The site on this glutathione transferase from Panheteroptera posed a mixed chemical problem. Its helices carried many charged side chains, while its loops interspersed glycines and asparagines with a few hydrophobic residues. An antibody Fv therefore had to accommodate charge, exposed backbone and nonpolar surface together. All structures and binding outcomes described here came from computation, and none was measured.

Target sequence: MVVKVTYFAMTGLGEPIRLMLAVTKTEFEDIRLNKEQWRKLKPTLKSPHLPMLEMDGRTLFQSLSISRYLARKHGLSGSNEEEDLDIDMTADTLEDMRRNVIVHYYQPDSEERNKGLKKSIEETIPFYLKLFEKQLEENNGYLAAGKLTWADIWFLSHSDYLSSLMGQDLLVNFPKLKKHQEALRGLPGIKEYLAKRPPHPQDHRVFFN

Starting Fv: VH: EVQLQESGPSLVKPSQTLSLTCSVTGDSITNGWWSWIRKFPGNKLEYMGYIRKGDRTFYHPSLKSRISITRDTSKNQYYLQLNSVTTEDTATYYCASLWRGVWGAGTTVTVSS VL: DIVLTQSPATLSVTPGDSVSLSCRASQSIIVILHWYQQKSHESPRLLIKYAESLESGIPSRFSGSGSGTDFTLSINSVETEDFGMYFCQQDLSRPFTFGGGTKLEIK

Antibody residues are marked HC (heavy chain) or LC (light chain), and unmarked residues belong to the target. Numbering is sequential along each chain. The starting Fv served as the initial lead.

## Step 1

HC K53->T + LC Y50->M replaced a lysine salt-bridged to E138 and a tyrosine that hydrogen-bonded to Y142 and rested on L187. The pair was predicted to weaken binding greatly, and no reliable complex emerged. Loss of either polar interaction could have contributed.

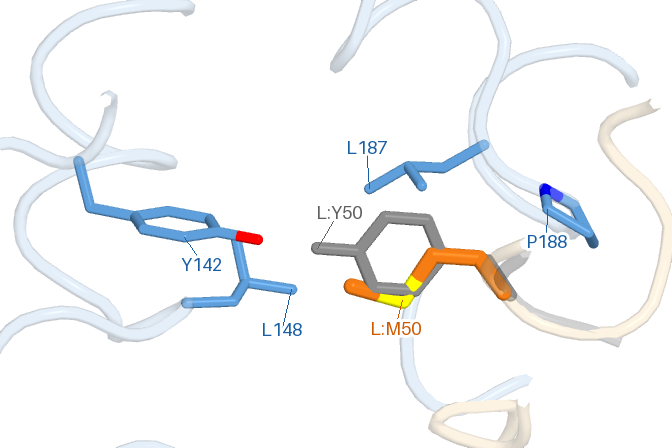
LC Y50->M near Y142, L187 and P188, with the old side chain gray, the new one orange and target residues blue. Each close-up shows one of several predicted models, with close polar atoms joined by dashes; a bond that most other predictions lack is treated as absent in the text.

## Step 2

HC K53->Q + LC R94->Y removed the E138 salt bridge and a CDR-L3 arginine that engaged S79, E83 and the A145 backbone. The variant scored level with the current lead, which was kept. HC Q53 hydrogen-bonded to the E138 backbone and LC Y94 lay against K147, suggesting that both salt bridges were replaceable.

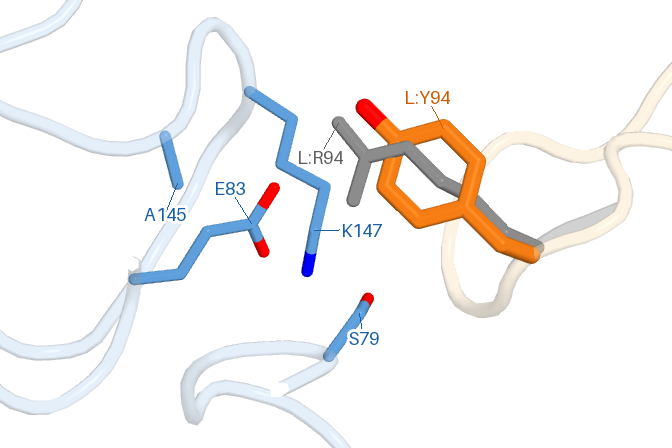
LC R94->Y with S79, E83, A145 and K147.

## Step 3

HC R100->E reversed a CDR-H3 charge that only grazed N140. Predicted binding was essentially unchanged, and the substitution was not adopted. The glutamate found no lasting partner, consistent with a peripheral position.

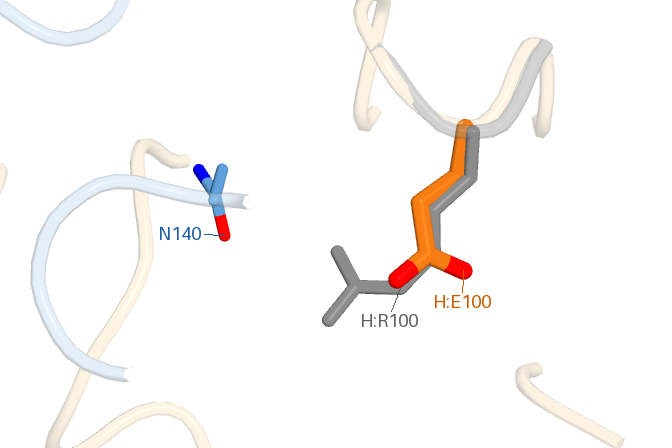
HC R100->E beside N140.

## Step 4

HC W33->F altered the CDR-H1 ring lying over A145 and G146. The modelled interaction got stronger, and this variant became the current lead. HC F33 kept both contacts, added N139 and N140, and hydrogen-bonded to N140 through its backbone. LC F96 also reached K147, although HC W99 left Y142. The smaller ring probably let CDR-H1 settle closer to the target loop.

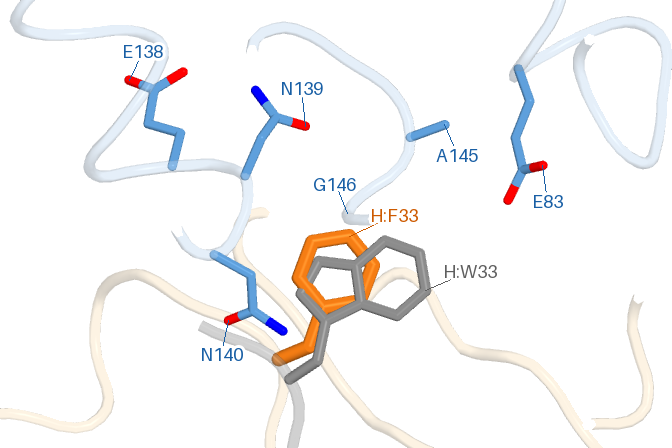
HC W33->F with N139, N140, A145 and G146.

## Step 5

LC V31->H changed a CDR-L1 valine nestled against K25 and P188. The result was far inferior by the score. Histidine retained P188 but traded K25 for V23, and LC F96 lost K147, even as HC R52 gained a salt bridge to D86. A larger, more polar ring may have shifted the light chain.

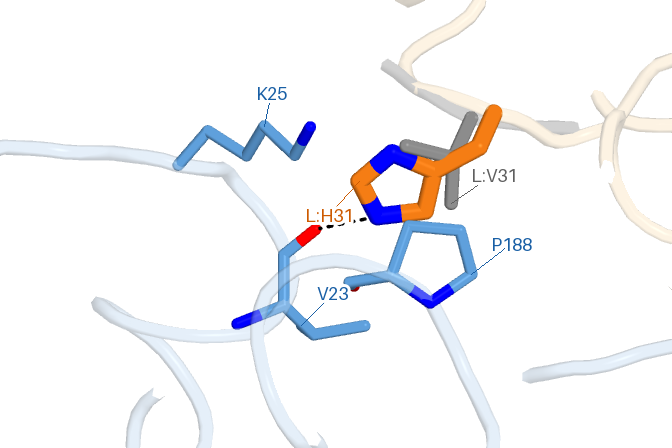
LC V31->H with V23, K25 and P188.

## Step 6

LC E52->R + LC L92->E involved a glutamate that touched P188 and paired with K191 near E192, and a leucine that covered G75 and L76 with its backbone bonded to K147. These changes were expected to hurt badly, and the Fv could not be placed with confidence. Arginine may have repelled K191, or glutamate may have suited the nonpolar patch poorly.

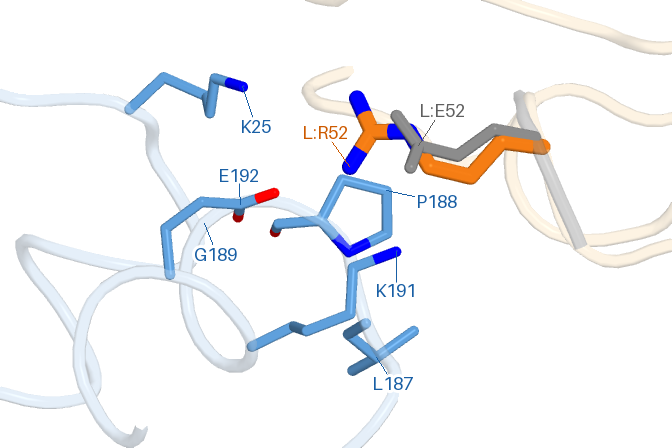
LC E52->R, overlaid on the earlier design's pose, with P188, K191 and E192.

## Step 7

HC G32->L + LC L92->F enlarged a glycine that skimmed E137, E138 and N140, along with the leucine on G75 and L76. The variant scored far below the current lead. HC L32 reached N140 and the E137 backbone, and LC I32 met L148, but LC F92 kept only G75. Contacts from HC F33 to A145, HC R56 to D86 and LC V31 to K25 disappeared, perhaps because added bulk displaced the Fv.

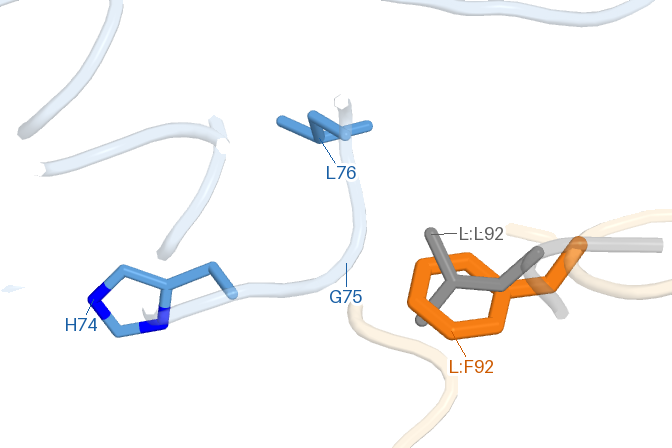
LC L92->F with H74, G75 and L76.

## Step 8

HC R52->K + LC I30->N replaced a hydrogen-bond partner of N139 and an isoleucine seated on T24 and L76. Predicted binding weakened sharply, with no dependable binding geometry. Losing a hydrophobic contact was a plausible cause, though the lysine's share could not be separated.

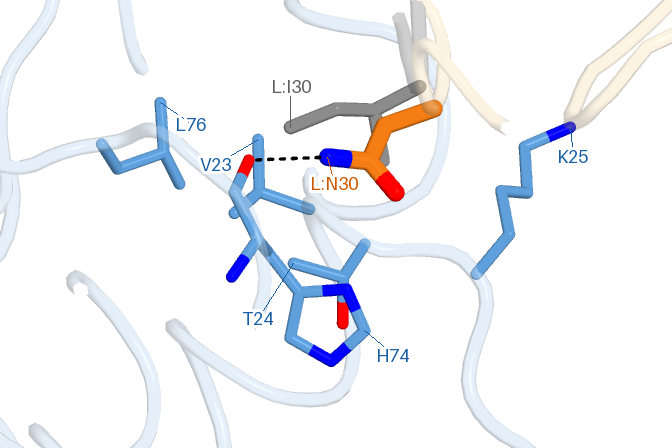
LC I30->N with T24, H74 and L76.

## Step 9

HC F33->W + LC L92->D restored tryptophan at the ring spanning N139, N140, A145 and G146, and exchanged the leucine on G75 and L76. The modelled interaction became much weaker. HC W33 lacked the N139 contact and the backbone bond to N140, LC D92 kept G75 and K147 but not L76, and LC V31 left P188. The reversion presumably undid the gain of step 4, and the carboxylate may have added a penalty.

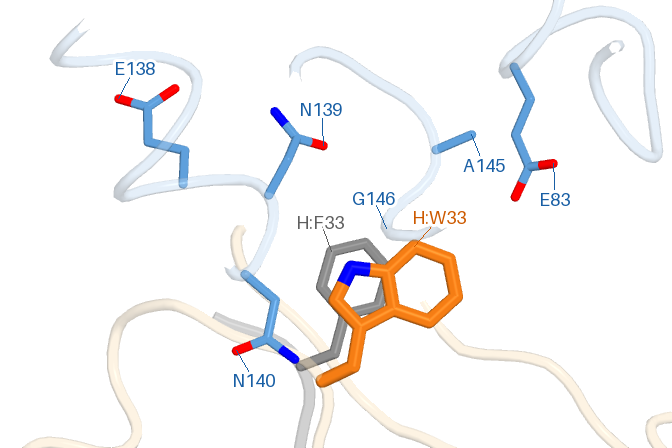
HC F33->W with N139, N140, A145 and G146.

## Step 10

LC L92->I + LC R94->L reshaped CDR-L3, where leucine contacted G75, L76 and K147, and arginine engaged S79, E83 and A145. The pair was predicted to strengthen binding and entered the current lead. LC I92 held G75 and the backbone bond to K147, while LC L94 lay against S79 and bonded to it through its backbone. The E83 salt bridge was gone, but HC R52 paired with D86 and LC I32 met L148. Better overall seating may explain the gain, which neither substitution could claim alone.

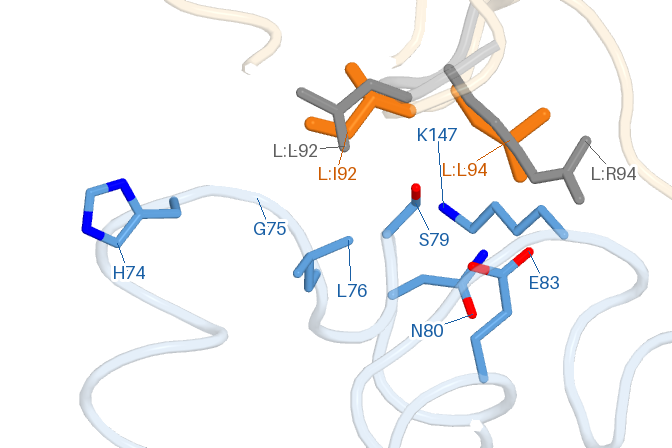
LC R94->L + LC L92->I with G75, L76, S79, E83 and K147.

## Step 11

HC F33->Y + LC Y50->D modified the ring on N139, N140, A145 and G146 and the tyrosine on Y142 and L187. This combination was expected to hurt severely and yielded no credible complex. As in step 1, LC Y50 had been removed, which pointed to that residue without excluding a cost from the added hydroxyl.

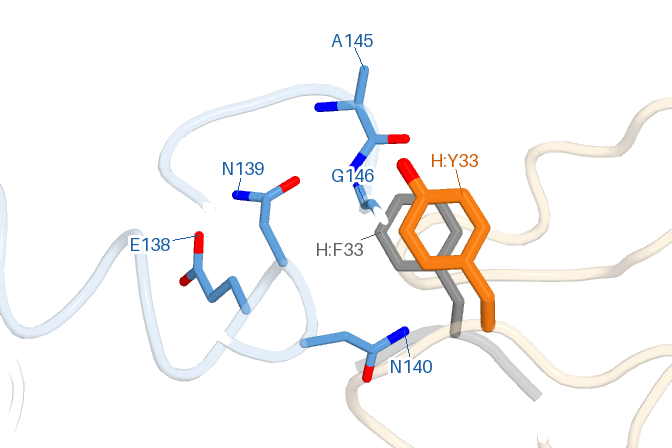
HC F33->Y with N139, N140, A145 and G146.

## Step 12

HC N31->H + HC R52->Y changed an asparagine against E138 and the arginine paired with D86. The variant scored below the current lead. HC H31 stayed on E138, while HC Y52 and HC Y50 hydrogen-bonded to N139 and E83, respectively. These bonds apparently did not offset losing the salt bridge and the packing of HC F33 on N139 and N140.

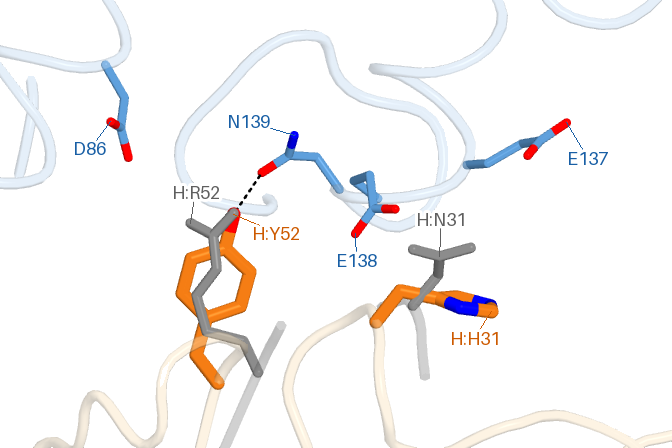
HC R52->Y + HC N31->H with D86, E138 and N139.

## Step 13

LC S53->N + LC F96->Q replaced a serine that brushed G186 and a ring resting on K147. Predicted binding stayed about the same, so the current lead stood. LC N53 bonded to the G186 backbone, whereas LC Q96 had no persistent contact and LC I32 left L148. The gain and losses may have cancelled.

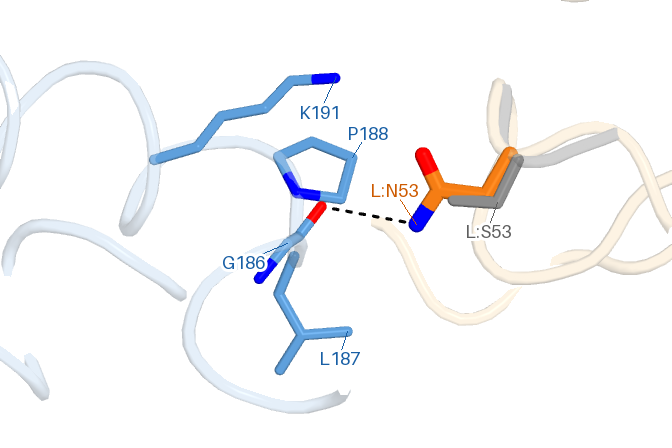
LC S53->N with G186, L187 and P188.

## Step 14

LC E52->V + LC S93->I altered the glutamate beside P188 and E192 and a serine marginally touching S79 and K147. The design was markedly inferior by the score. LC V52 packed against L187 and P188, but LC I93 found no steady partner. HC F33 lost N140 and LC V31 lost K25, distant changes that the local contacts did not explain.

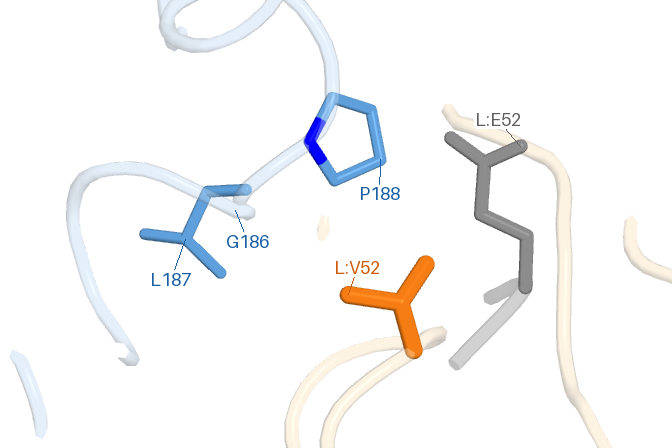
LC E52->V with G186, L187 and P188.

## Step 15

HC R56->W + LC S53->D exchanged an arginine bridging E82 and D86, and the serine at the edge of G186. The modelled interaction got far weaker, and its geometry was uncertain. Tryptophan could not supply a countercharge for the two carboxylates, a likely cost, although the aspartate was not tested alone.

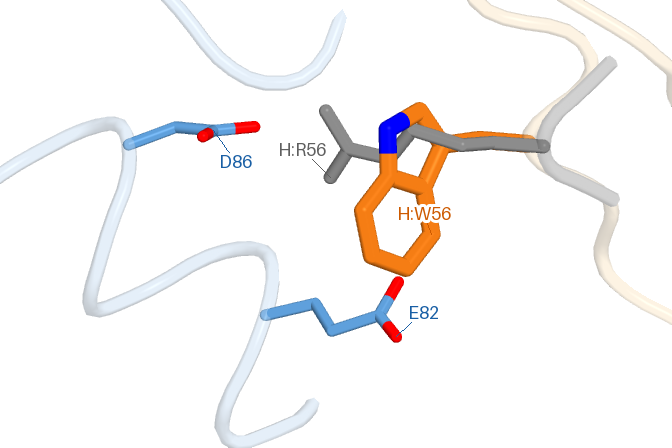
HC R56->W, overlaid on the earlier design's pose, with E82 and D86.

## Step 16

HC G32->N + LC S93->K replaced a glycine whose backbone bonded to that of E138, and the serine grazing S79 and K147. The variant scored above the current lead and succeeded it. HC N32 kept the E138 bond, added hydrogen bonds to the backbone of E137 and N140, and packed against N140. LC K93 merely brushed S79. The asparagine amide, well suited to exposed backbone, was the likelier contributor, though it was not isolated.

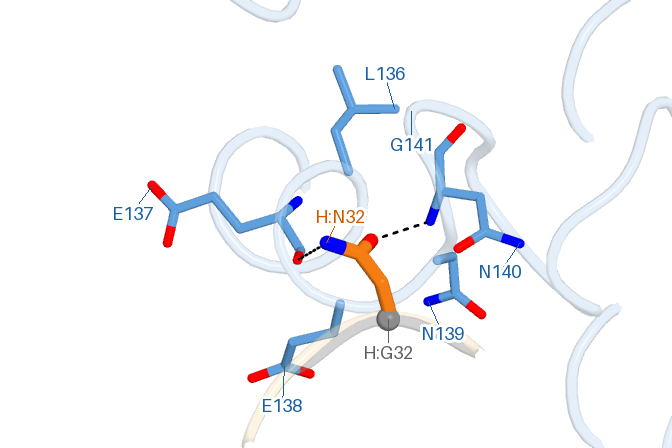
HC G32->N with E137, E138, N139 and N140.

## Step 17

LC I30->G + LC F96->V trimmed the isoleucine on T24, H74 and L76 and the ring on K147. The pair was predicted to weaken binding substantially. LC G30 scarcely reached H74, and LC V96 made no stable contact. HC F33 lost N140, while HC W99 rearranged toward A145 and G146. Since replacing LC F96 had been tolerated in step 13, the missing isoleucine was the stronger suspect.

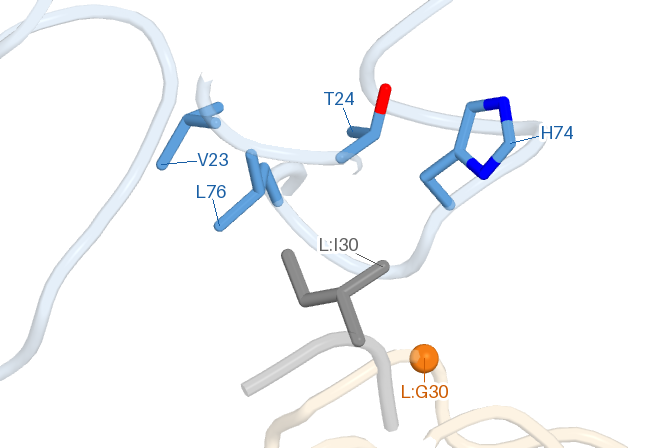
LC I30->G with T24, H74 and L76.

## Final design and site preferences

The best design came from step 16 and carried HC G32->N + HC W33->F + LC L92->I + LC S93->K + LC R94->L. It scored far above the starting Fv, with a confidently modelled interface.

Final Fv: VH: EVQLQESGPSLVKPSQTLSLTCSVTGDSITNNFWSWIRKFPGNKLEYMGYIRKGDRTFYHPSLKSRISITRDTSKNQYYLQLNSVTTEDTATYYCASLWRGVWGAGTTVTVSS VL: DIVLTQSPATLSVTPGDSVSLSCRASQSIIVILHWYQQKSHESPRLLIKYAESLESGIPSRFSGSGSGTDFTLSINSVETEDFGMYFCQQDIKLPFTFGGGTKLEIK

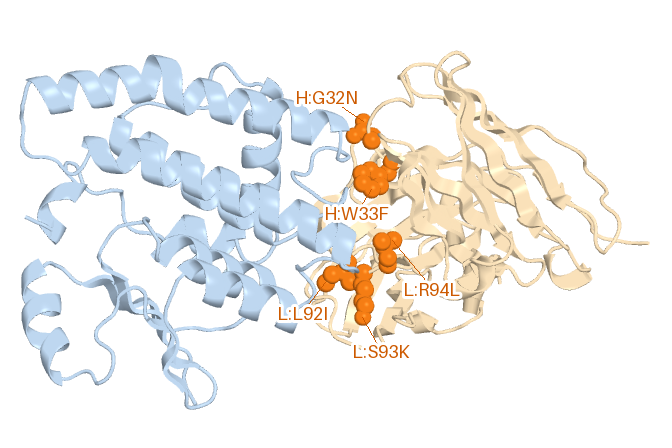
The final complex, with the target pale blue, the Fv pale orange and side chains that differ from the start as orange spheres.

On the heavy chain, the predictions favored a close fit to the target segment from E137 to G146: phenylalanine over tryptophan at HC 33, and probably a small hydrogen-bonding amide at HC 32. They also favored retaining arginines at HC 52 and HC 56, opposite D86 and E82. The salt bridges from HC 53 and LC 94 appeared dispensable, and HC 100 tolerated charge reversal.

On the light chain, the predictions favored aliphatic side chains: isoleucine at LC 30 against T24, H74 and L76, valine at LC 31 against K25 and P188, isoleucine at LC 92 and leucine at LC 94. Tyrosine at LC 50 and glutamate at LC 52 were best retained. Histidine at LC 31 was disfavored on its own. Paired substitutions argued, less directly, against acidic or aromatic residues at LC 92, polar or absent side chains at LC 30, and aromatic replacements for the arginines facing D86.